Biochemist: How does a small protein grip a surface where greasy side chains lie among arginines and lysines? It has to cover the hydrophobic groups without stranding the charges away from water. That is the problem this site on Pseudomonas protein-L-isoaspartate O-methyltransferase poses for a 64-residue minibinder.

The target sequence is: MTSQRTRERLIQRLCEEGISNQRVLDVIRKTPRHLFVDEALAHRAYEDTALPIGHNQTISQPYMVARMSELLLAAGPLDKVMEIGTGSGYQTAVLAQLVERVFSVERIKVLQDRAKERLVELNLRNVVFRWGDGWEGWPALAPYNGIIVTAVATDVPQALLDQLAPGGRLVIPVGSGEVQQLMLIIREENGFSRHVLGAVRFVPLLNGPIA

The starting binder is: PPELDKEDIESIVDFLMNYYGPNANDKGKYRLPGSDEYKSKEELKKEMLENKEIAEKHLDWFRQ

Backbone model:
């Protein structure tokens, strides 16, 4: 009961902030975000804020999870989505309930192992995990109808553009340090369209997998 | 499409084991769709590493 009221307050705030996709709102309402943070932080899980998850990583604020999901889904239902930066697994779990298949890349093995456990506990089984370098994407299983990047890149990685299906959407923070912009990039027939959507703040997209 | 590397195969095998986990038998072996044969994770991984035709047989779902 208390958890239900807390979630409804979050949903109301997301609507007030401009989130309008009802499927995204419904998935966020039913996804137990408190399971993706340390027990000590569980009481803050439904605040609209980013929280630390260890290893200098964060779980994104619910608004950013909702907004980036909405941007991916704007052209209709998606079949095949790649996520760069599995992190806690929260965005992964939201995507798994919105799209047919999720391909999630994480460079930090400990985070990936924990995220896998959480997705199994939630019976979300349409996710394929790769321990790898996010800058490279996942070329062996490309192309993807959508790509979401949950870490800031200094430039749009060419590999991710190459791995978009025709009409595919890439949602990515671009910039450095304190100045980052969320970008939407769409693969068109004769190139890419690029849209700058406003200031954001994500952890850096770092090279290479680490154990 | 690029050839599968070892980590690709690890990812695919891990997914298959998790996706079909409810179908595991008492010995921890799995039956894939369209097969009567049960295989362990290690058996499937070894076959996919040693025989690209077997690995590519499982790729249709991932690459569509």
């Amino acid at each position: 009961m208390t958890s239900q009221r807390t979630r409804e307050r979050l949903i109301q705030r997301l609507c007030e902030e401009g989130i309008s996709n009802q499927r995204v709102l419904d998935v966020i309402r039913k996804t137990p975000r408190h399971l993706f943070v340390d027990e000590a932080l569980a009481h803050r899980a439904y605040e609209d804020t980013a929280l630390p998850i260890g290893h200098n990583q964060t779980i994104s604020q619910p608004y950013m999870v909702a907004r980036m999901s909405e941007l991916l889904l704007a052209a209709g239902p998606l079949d095949k989505v790649m996520e760069i930066g599995t992190g806690s697994g929260y965005q992964t779990a939201v995507l798994a309930q919105l799209v047919e298949r999720v391909f999630s890349v994480e460079r930090i093995k400990v985070l990936q192992d924990r995220a896998k456990e959480r997705l199994v506990e939630l019976n979300l089984r349409n996710v394929v995990f790769r321990w790898g370098d996010g800058w490279e994407g996942w070329p062996a299983l490309a192309p993807y109808n959508g790509i979401i990047v949950t870490a800031v890149a200094t430039d749009v990685p060419q590999a991710l553009l190459d791995q978009l299906a025709p009409g595919g959407r890439l949602v990515i923070p671009v910039g450095s340090g304190e100045v980052q912009q969320l970008m939407l990039i769409i693969r068109e027939e004769n190139g890419f369209s690029r849209h700058v959507l406003g200031a954001v703040r994500f952890v850096p997209l770092l090279n290479g997998p680490i154990a | 499409p690029p050839e599968l590397d070892k980590e690709d195969i690890e990812s695919i095998v891990d997914f298959l084991m998790n996706y079909y986990g409810p179908n595991a038998n008492d010995k921890g072996k799995y039956r894939l769709p369209g097969s009567d044969e049960y295989k362990s994770k290690e058996e499937l991984k070894k076959e996919m590493l040693e025989n690209k035709e077997i690995a590519e047989k499982h790729l249709d779902w991932f690459r569509q």

Structural biologist: The structures and binding changes are all computed, not measured. In the starting model, the binder's first helix lies along the target stretch from R125 to W131, and its third helix ends near target K80, R101 and L141. Each mutant is compared with the parent sequence, meaning the best design so far.

Biochemist: Does D to K at position 8 undermine what the parent sequence already does well?

Structural biologist: Yes, it is predicted to undermine binding severely. Binder D8, in the first helix, forms a salt bridge with target R130 and a hydrogen bond to target W138. Lysine would bring a positive charge up to that arginine and cannot accept a hydrogen bond. That is a plausible cause, though the mutant has no reliable pose to inspect. D8 stays.

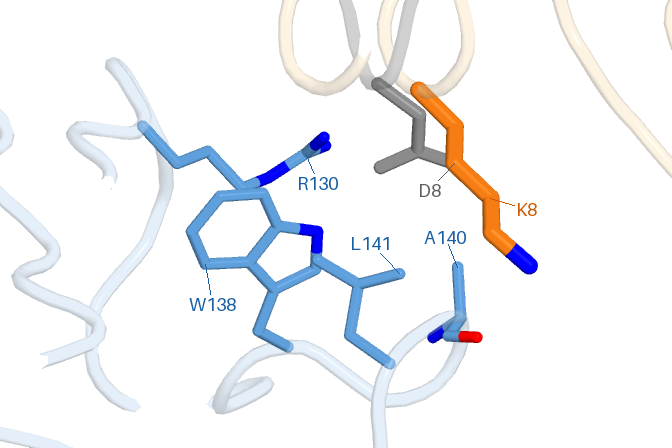
D to K at position 8, laid onto the parent's pose, with the old side chain gray, the new one orange, and target R130, W138, A140 and L141 blue. These views use one predicted model apiece and draw its polar contacts as dashes; the text follows the consensus of the predictions, so the two can differ.

Biochemist: What does D to G at position 8 do to complex formation?

Structural biologist: Complex formation is predicted to be strongly disfavoured, again with no dependable placement of the binder. Glycine adds no charge, so repulsion cannot explain both results. Both edits remove the carboxylate that meets target R130 and W138, and glycine may also loosen the helix. We keep aspartate.

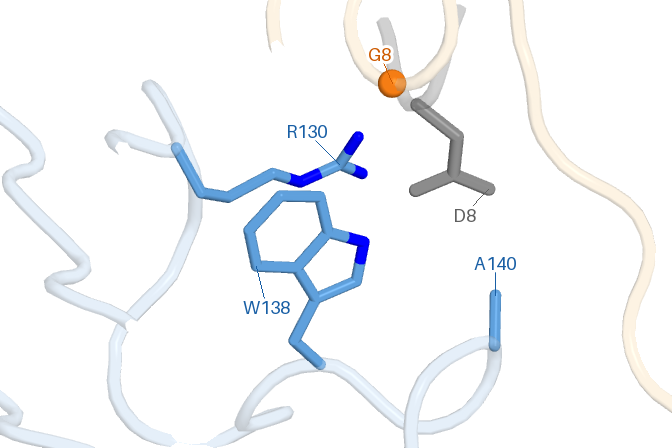
D to G at position 8, with target R130, W138 and A140.

Biochemist: Is L to A at position 59 likely to gain or lose affinity?

Structural biologist: It is predicted to gain affinity. This third-helix position only grazes target L141 with either side chain, so the contacts don't explain the gain. A59 joins the parent sequence.

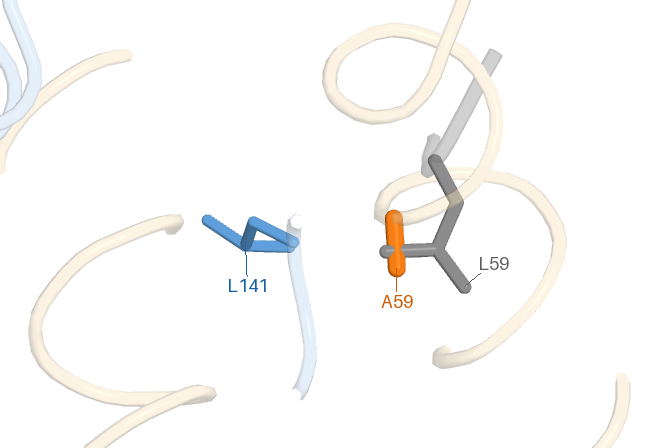
L to A at position 59, with target L141.

Biochemist: Does F to S at position 62 undermine the new parent sequence?

Structural biologist: Yes, predicted binding falls sharply. Binder F62, in the third helix, rests against target F103, V128 and L141, while its backbone hydrogen-bonds to target K80. Serine keeps none of this and merely brushes target R101. Binder F15 also loses target V127, and binder Q64 loses its backbone bond to target R101. A small polar group probably cannot cover this hydrophobic patch, and the edit is dropped.

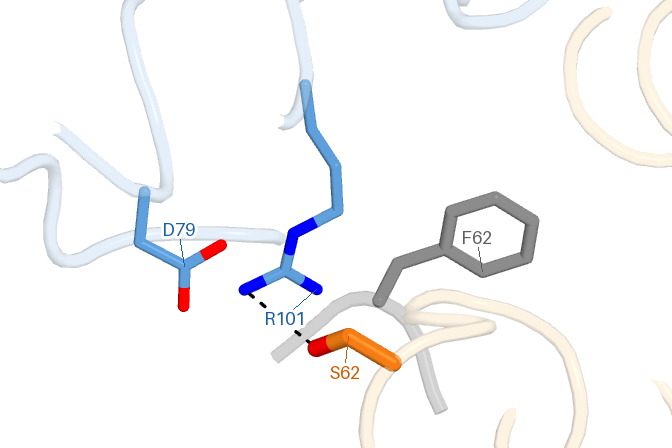
F to S at position 62, with the old binder laid onto the new pose beside target D79 and R101.

Biochemist: How does complex formation respond to F to L at position 62?

Structural biologist: It is predicted to be favoured. Leucine keeps the backbone bond to target K80 and nestles against target R101, F103 and L141. The gain comes even though binder W61 and Q64 lose their backbone bonds to target R101. I infer that the patch wants hydrophobic bulk but needs no aromatic ring. L62 is carried forward.

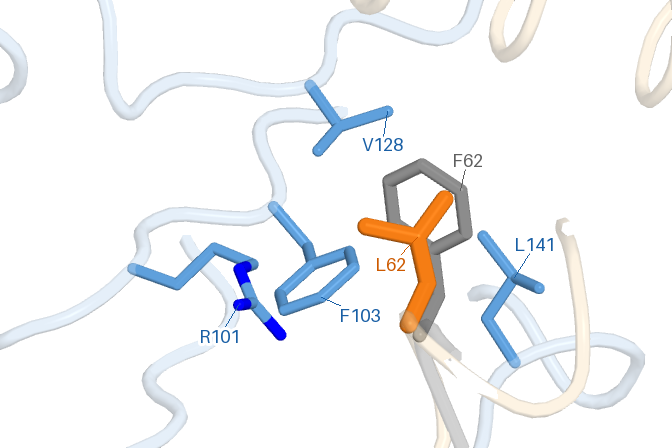
F to L at position 62, with target R101, F103, V128 and L141.

Biochemist: Would K to R at position 45 gain or lose affinity?

Structural biologist: Likely neither; predicted affinity holds. The edit preserves the charge at a second-helix position where neither residue makes lasting contact with the target. The parent sequence keeps K45.

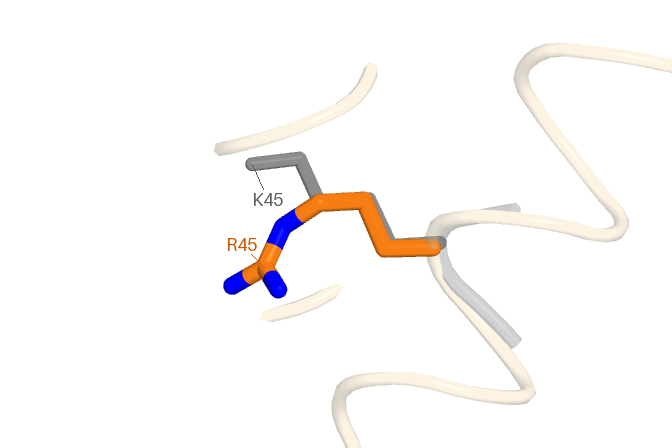
K to R at position 45, with no target residue close enough to draw.

Biochemist: Does P to E at position 22 undermine the interface?

Structural biologist: No, it is predicted to keep pace. Binder P22, in a loop, leans on target R125, whereas glutamate hardly reaches it. Opposite charges might suggest a salt bridge, but none appears in the model. P22 stays.

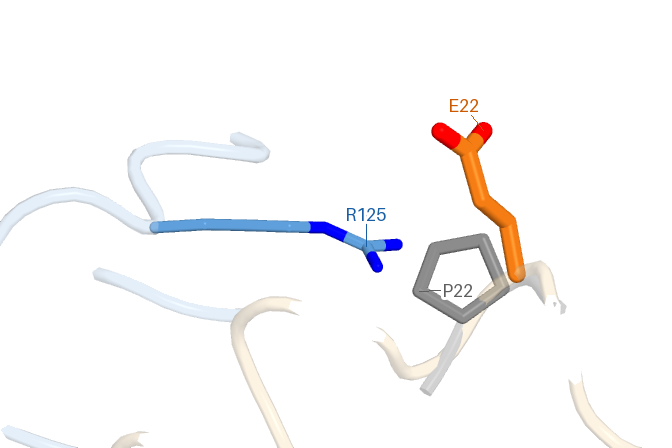
P to E at position 22, with target R125.

Biochemist: What is the prediction for complex formation with R to E at position 63?

Structural biologist: It is predicted to be disfavoured. Binder R63, at the end of the third helix, hydrogen-bonds to the backbone of target A140, lies against target L141, and bonds through its own backbone to target K80. Glutamate trades these for packing and a salt bridge with that lysine. Binder L62 also switches its backbone bond from target K80 to R101, while losing its packing against that arginine. The new salt bridge apparently doesn't repay the losses, so R63 remains.

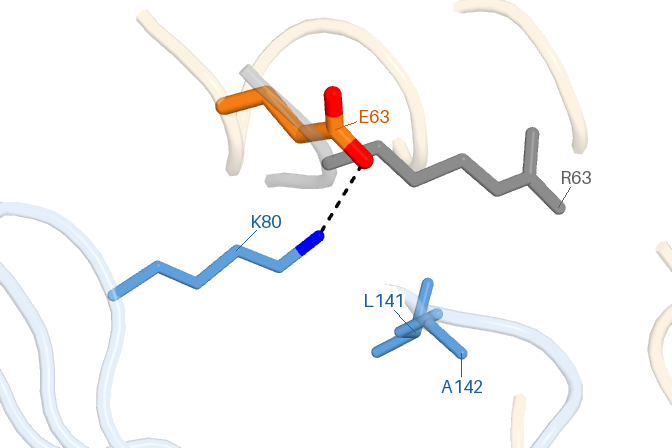
R to E at position 63, with the old binder laid onto the new pose beside target K80, L141 and A142.

Biochemist: How would you assess affinity with R to V at position 63?

Structural biologist: A loss is expected. Valine still touches target L141, and binder L62 picks up target V128, but the hydrogen bonds from position 63 to target A140 and K80 disappear. Glutamate loses them too, which suggests that arginine's reach and hydrogen bonding matter here. The parent sequence is unchanged.

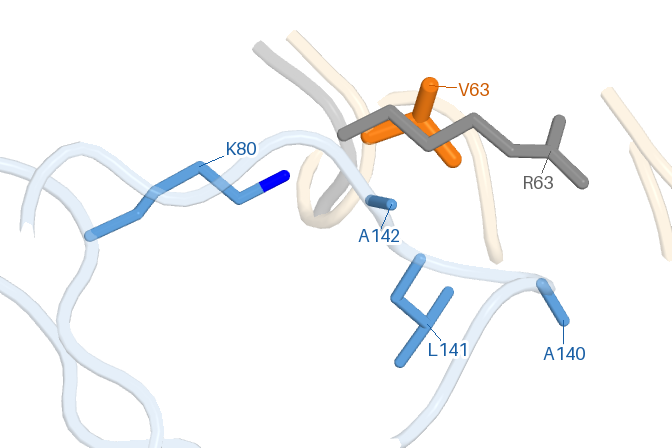
R to V at position 63, with target K80, A140, L141 and A142.

Biochemist: Does L to A at position 62 undermine what the parent sequence does well?

Structural biologist: Yes, by a large predicted margin. Alanine retains the backbone bond to target K80 and still meets target F103 and L141, but no longer R101. Binder W61 gains contacts with target R101 and F103. Meanwhile binder F15 loses target V127, and binder N18 and R63 lose hydrogen bonds to target R125 and K80, respectively. As with serine, the side chain seems too small to fill the patch. L62 stays.

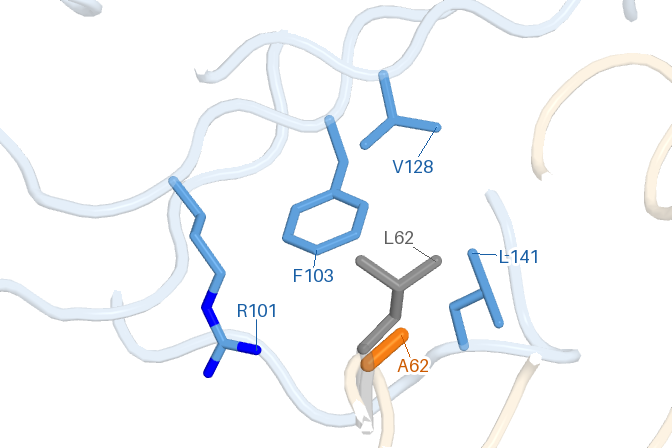
L to A at position 62, with target R101, F103, V128 and L141.

Biochemist: What should D to Y at position 14 do to complex formation?

Structural biologist: It is predicted to leave it about the same. Binder D14, in the first helix, forms a salt bridge with target K116; tyrosine instead lies against that lysine and target F129. The backbones of binder W61, L62 and Q64 gain bonds to target R101, though L62 stops packing against it. It looks like an even trade, and D14 is retained.

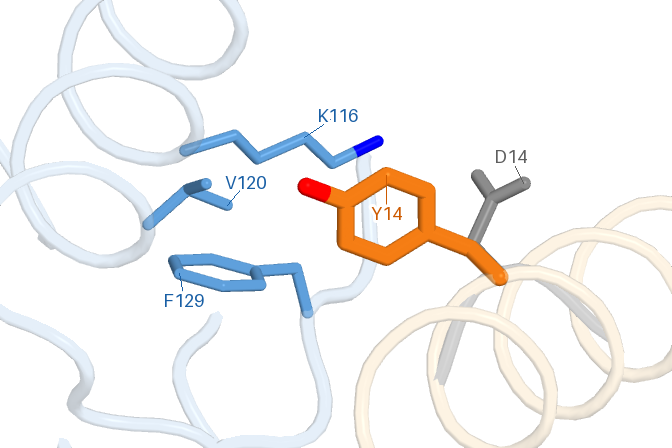
D to Y at position 14, with target K116, V120 and F129.

Biochemist: Is Y to V at position 30 likely to raise or lower affinity?

Structural biologist: Predicted affinity rises. Neither residue at this loop position has a persistent target contact, yet binder W61 and L62 gain backbone bonds to target R101. The effect is presumably indirect, perhaps through how the binder folds. V30 enters the parent sequence.

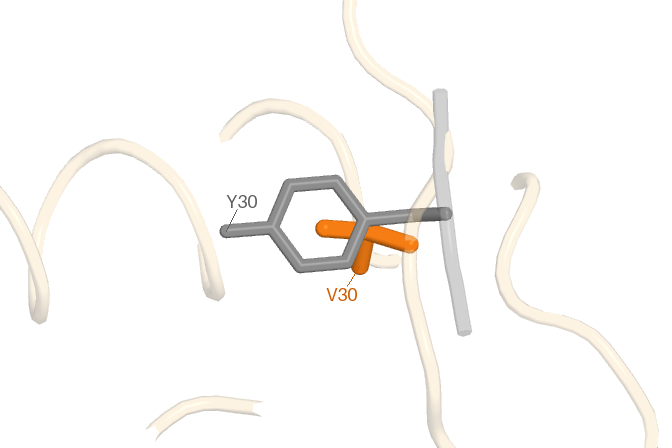
Y to V at position 30, with no target residue close enough to draw.

Biochemist: With binder V30 in place, does D to Y at position 14 undermine anything?

Structural biologist: No, it keeps pace in the prediction. Tyrosine again exchanges the salt bridge for packing against target K116 and F129, and binder Q64 gains a backbone bond to target R101. Lysine offers both a charged tip and a hydrocarbon stem, which may be why either partner serves. D14 stays.

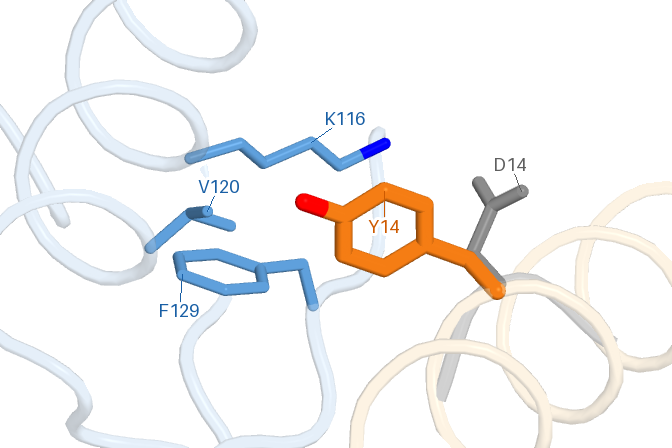
D to Y at position 14, shown beside target K116, V120 and F129.

Biochemist: How does D to T at position 5 affect complex formation?

Structural biologist: It is predicted to be essentially unaffected. Binder D5, in the loop before the first helix, forms a salt bridge with target R130, while threonine has no stable contact. Binder E7 also loses its packing against target R130 and W131, and binder D8 loses its salt bridge. So the sensitivity of position 8 may owe more to its bond with target W138, or to local structure, than to charge pairing. We keep D5.

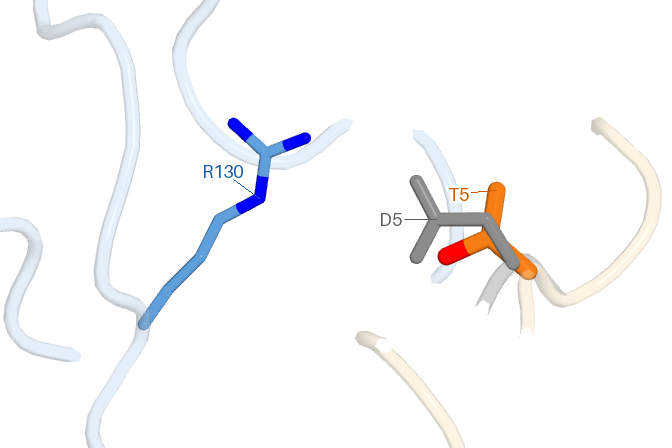
D to T at position 5, with target R130.

Biochemist: Would F to L at position 15 gain or lose affinity?

Structural biologist: It is expected to lose affinity. From the first helix, binder F15 spreads across target N126, V127 and V128. Leucine reaches only V128, and binder W61 and L62 lose their backbone bonds to target R101. The broad ring probably covers this stretch better than a branched chain can, so F15 remains.

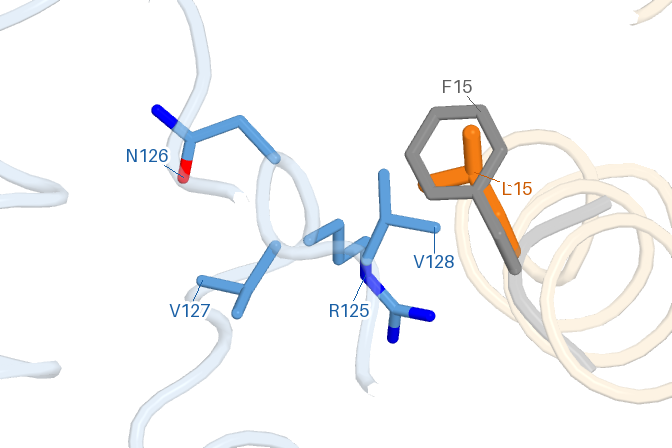
F to L at position 15, with target R125, N126, V127 and V128.

Biochemist: Does W to R at position 61 undermine the parent sequence?

Structural biologist: Yes, modelled binding is far weaker. Binder W61, in the third helix, bonds through its backbone to target R101. Arginine holds no consistent contact, and the binder shifts on the target. A backbone bond alone doesn't explain a side-chain preference; tryptophan may help seat the helix, or a positive charge may be unwelcome near target R101. W61 stays.

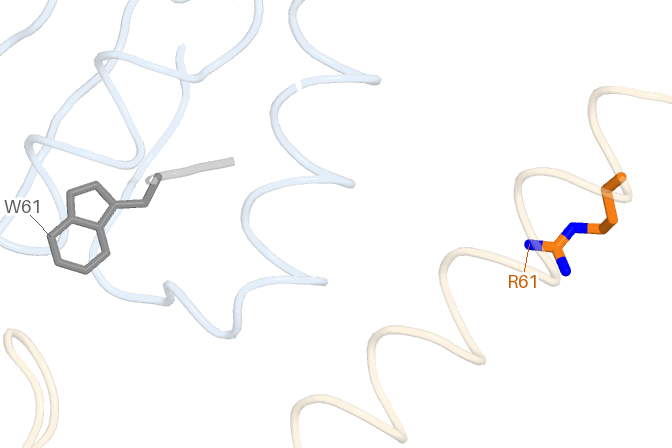
W to R at position 61, with the old binder laid onto the new pose and no target residue close enough to draw.

Biochemist: What does R to E at position 63 do to complex formation in the current parent sequence?

Structural biologist: It is predicted to be strongly disfavoured this time. Glutamate again packs and pairs with target K80, giving up the backbone bond to it and the contacts with target A140 and L141. Binder W61 and L62 lose backbone bonds to target R101 and K80, respectively, and binder N18 stops resting against target R125. The disruption seems to spread beyond the edited residue, and R63 is kept.

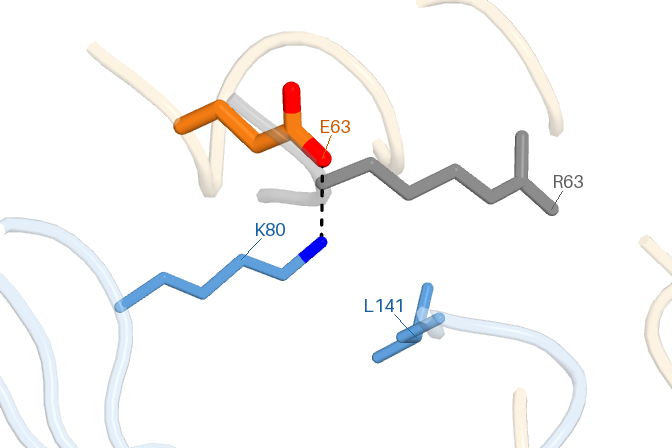
R to E at position 63, with the old binder laid onto the new pose beside target K80 and L141.

Biochemist: Which design comes out best overall?

Structural biologist: The one combining L to A at position 59, F to L at position 62 and Y to V at position 30. Its predicted binding is far better than the start's, and its interface is modelled with confidence.

Its sequence is: PPELDKEDIESIVDFLMNYYGPNANDKGKVRLPGSDEYKSKEELKKEMLENKEIAEKHADWLRQ

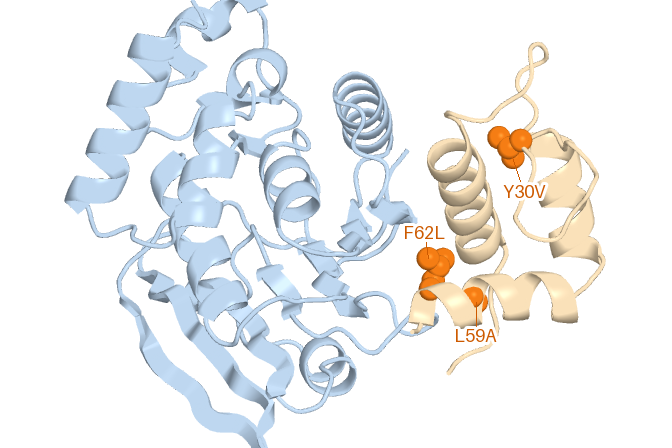
The whole final complex, with the target pale blue, the binder pale orange, and the side chains that differ from the start as orange spheres.

Biochemist: So what does this target want from a binder?

Structural biologist: The predictions favour two anchoring regions. On the binder's first helix, they prefer aspartate at position 8, facing target W138 and R130, and a broad aromatic side chain at 15, across target N126 to V128. Binder S11 and N18 add hydrogen bonds, though no edit tests them. On the third helix, they favour tryptophan at 61, a substantial hydrophobic side chain at 62 against target F103 and L141, with leucine the best tried, and arginine at 63 to reach the backbone of target A140.

Alanine at binder position 59 and valine at 30 are also favoured despite little or no direct contact, while positions 5, 14, 22 and 45 tolerate the edits tried. The predictions argue against lysine or glycine at 8, leucine at 15, arginine at 61, small residues at 62, and valine or glutamate at 63, even though that glutamate gains a salt bridge.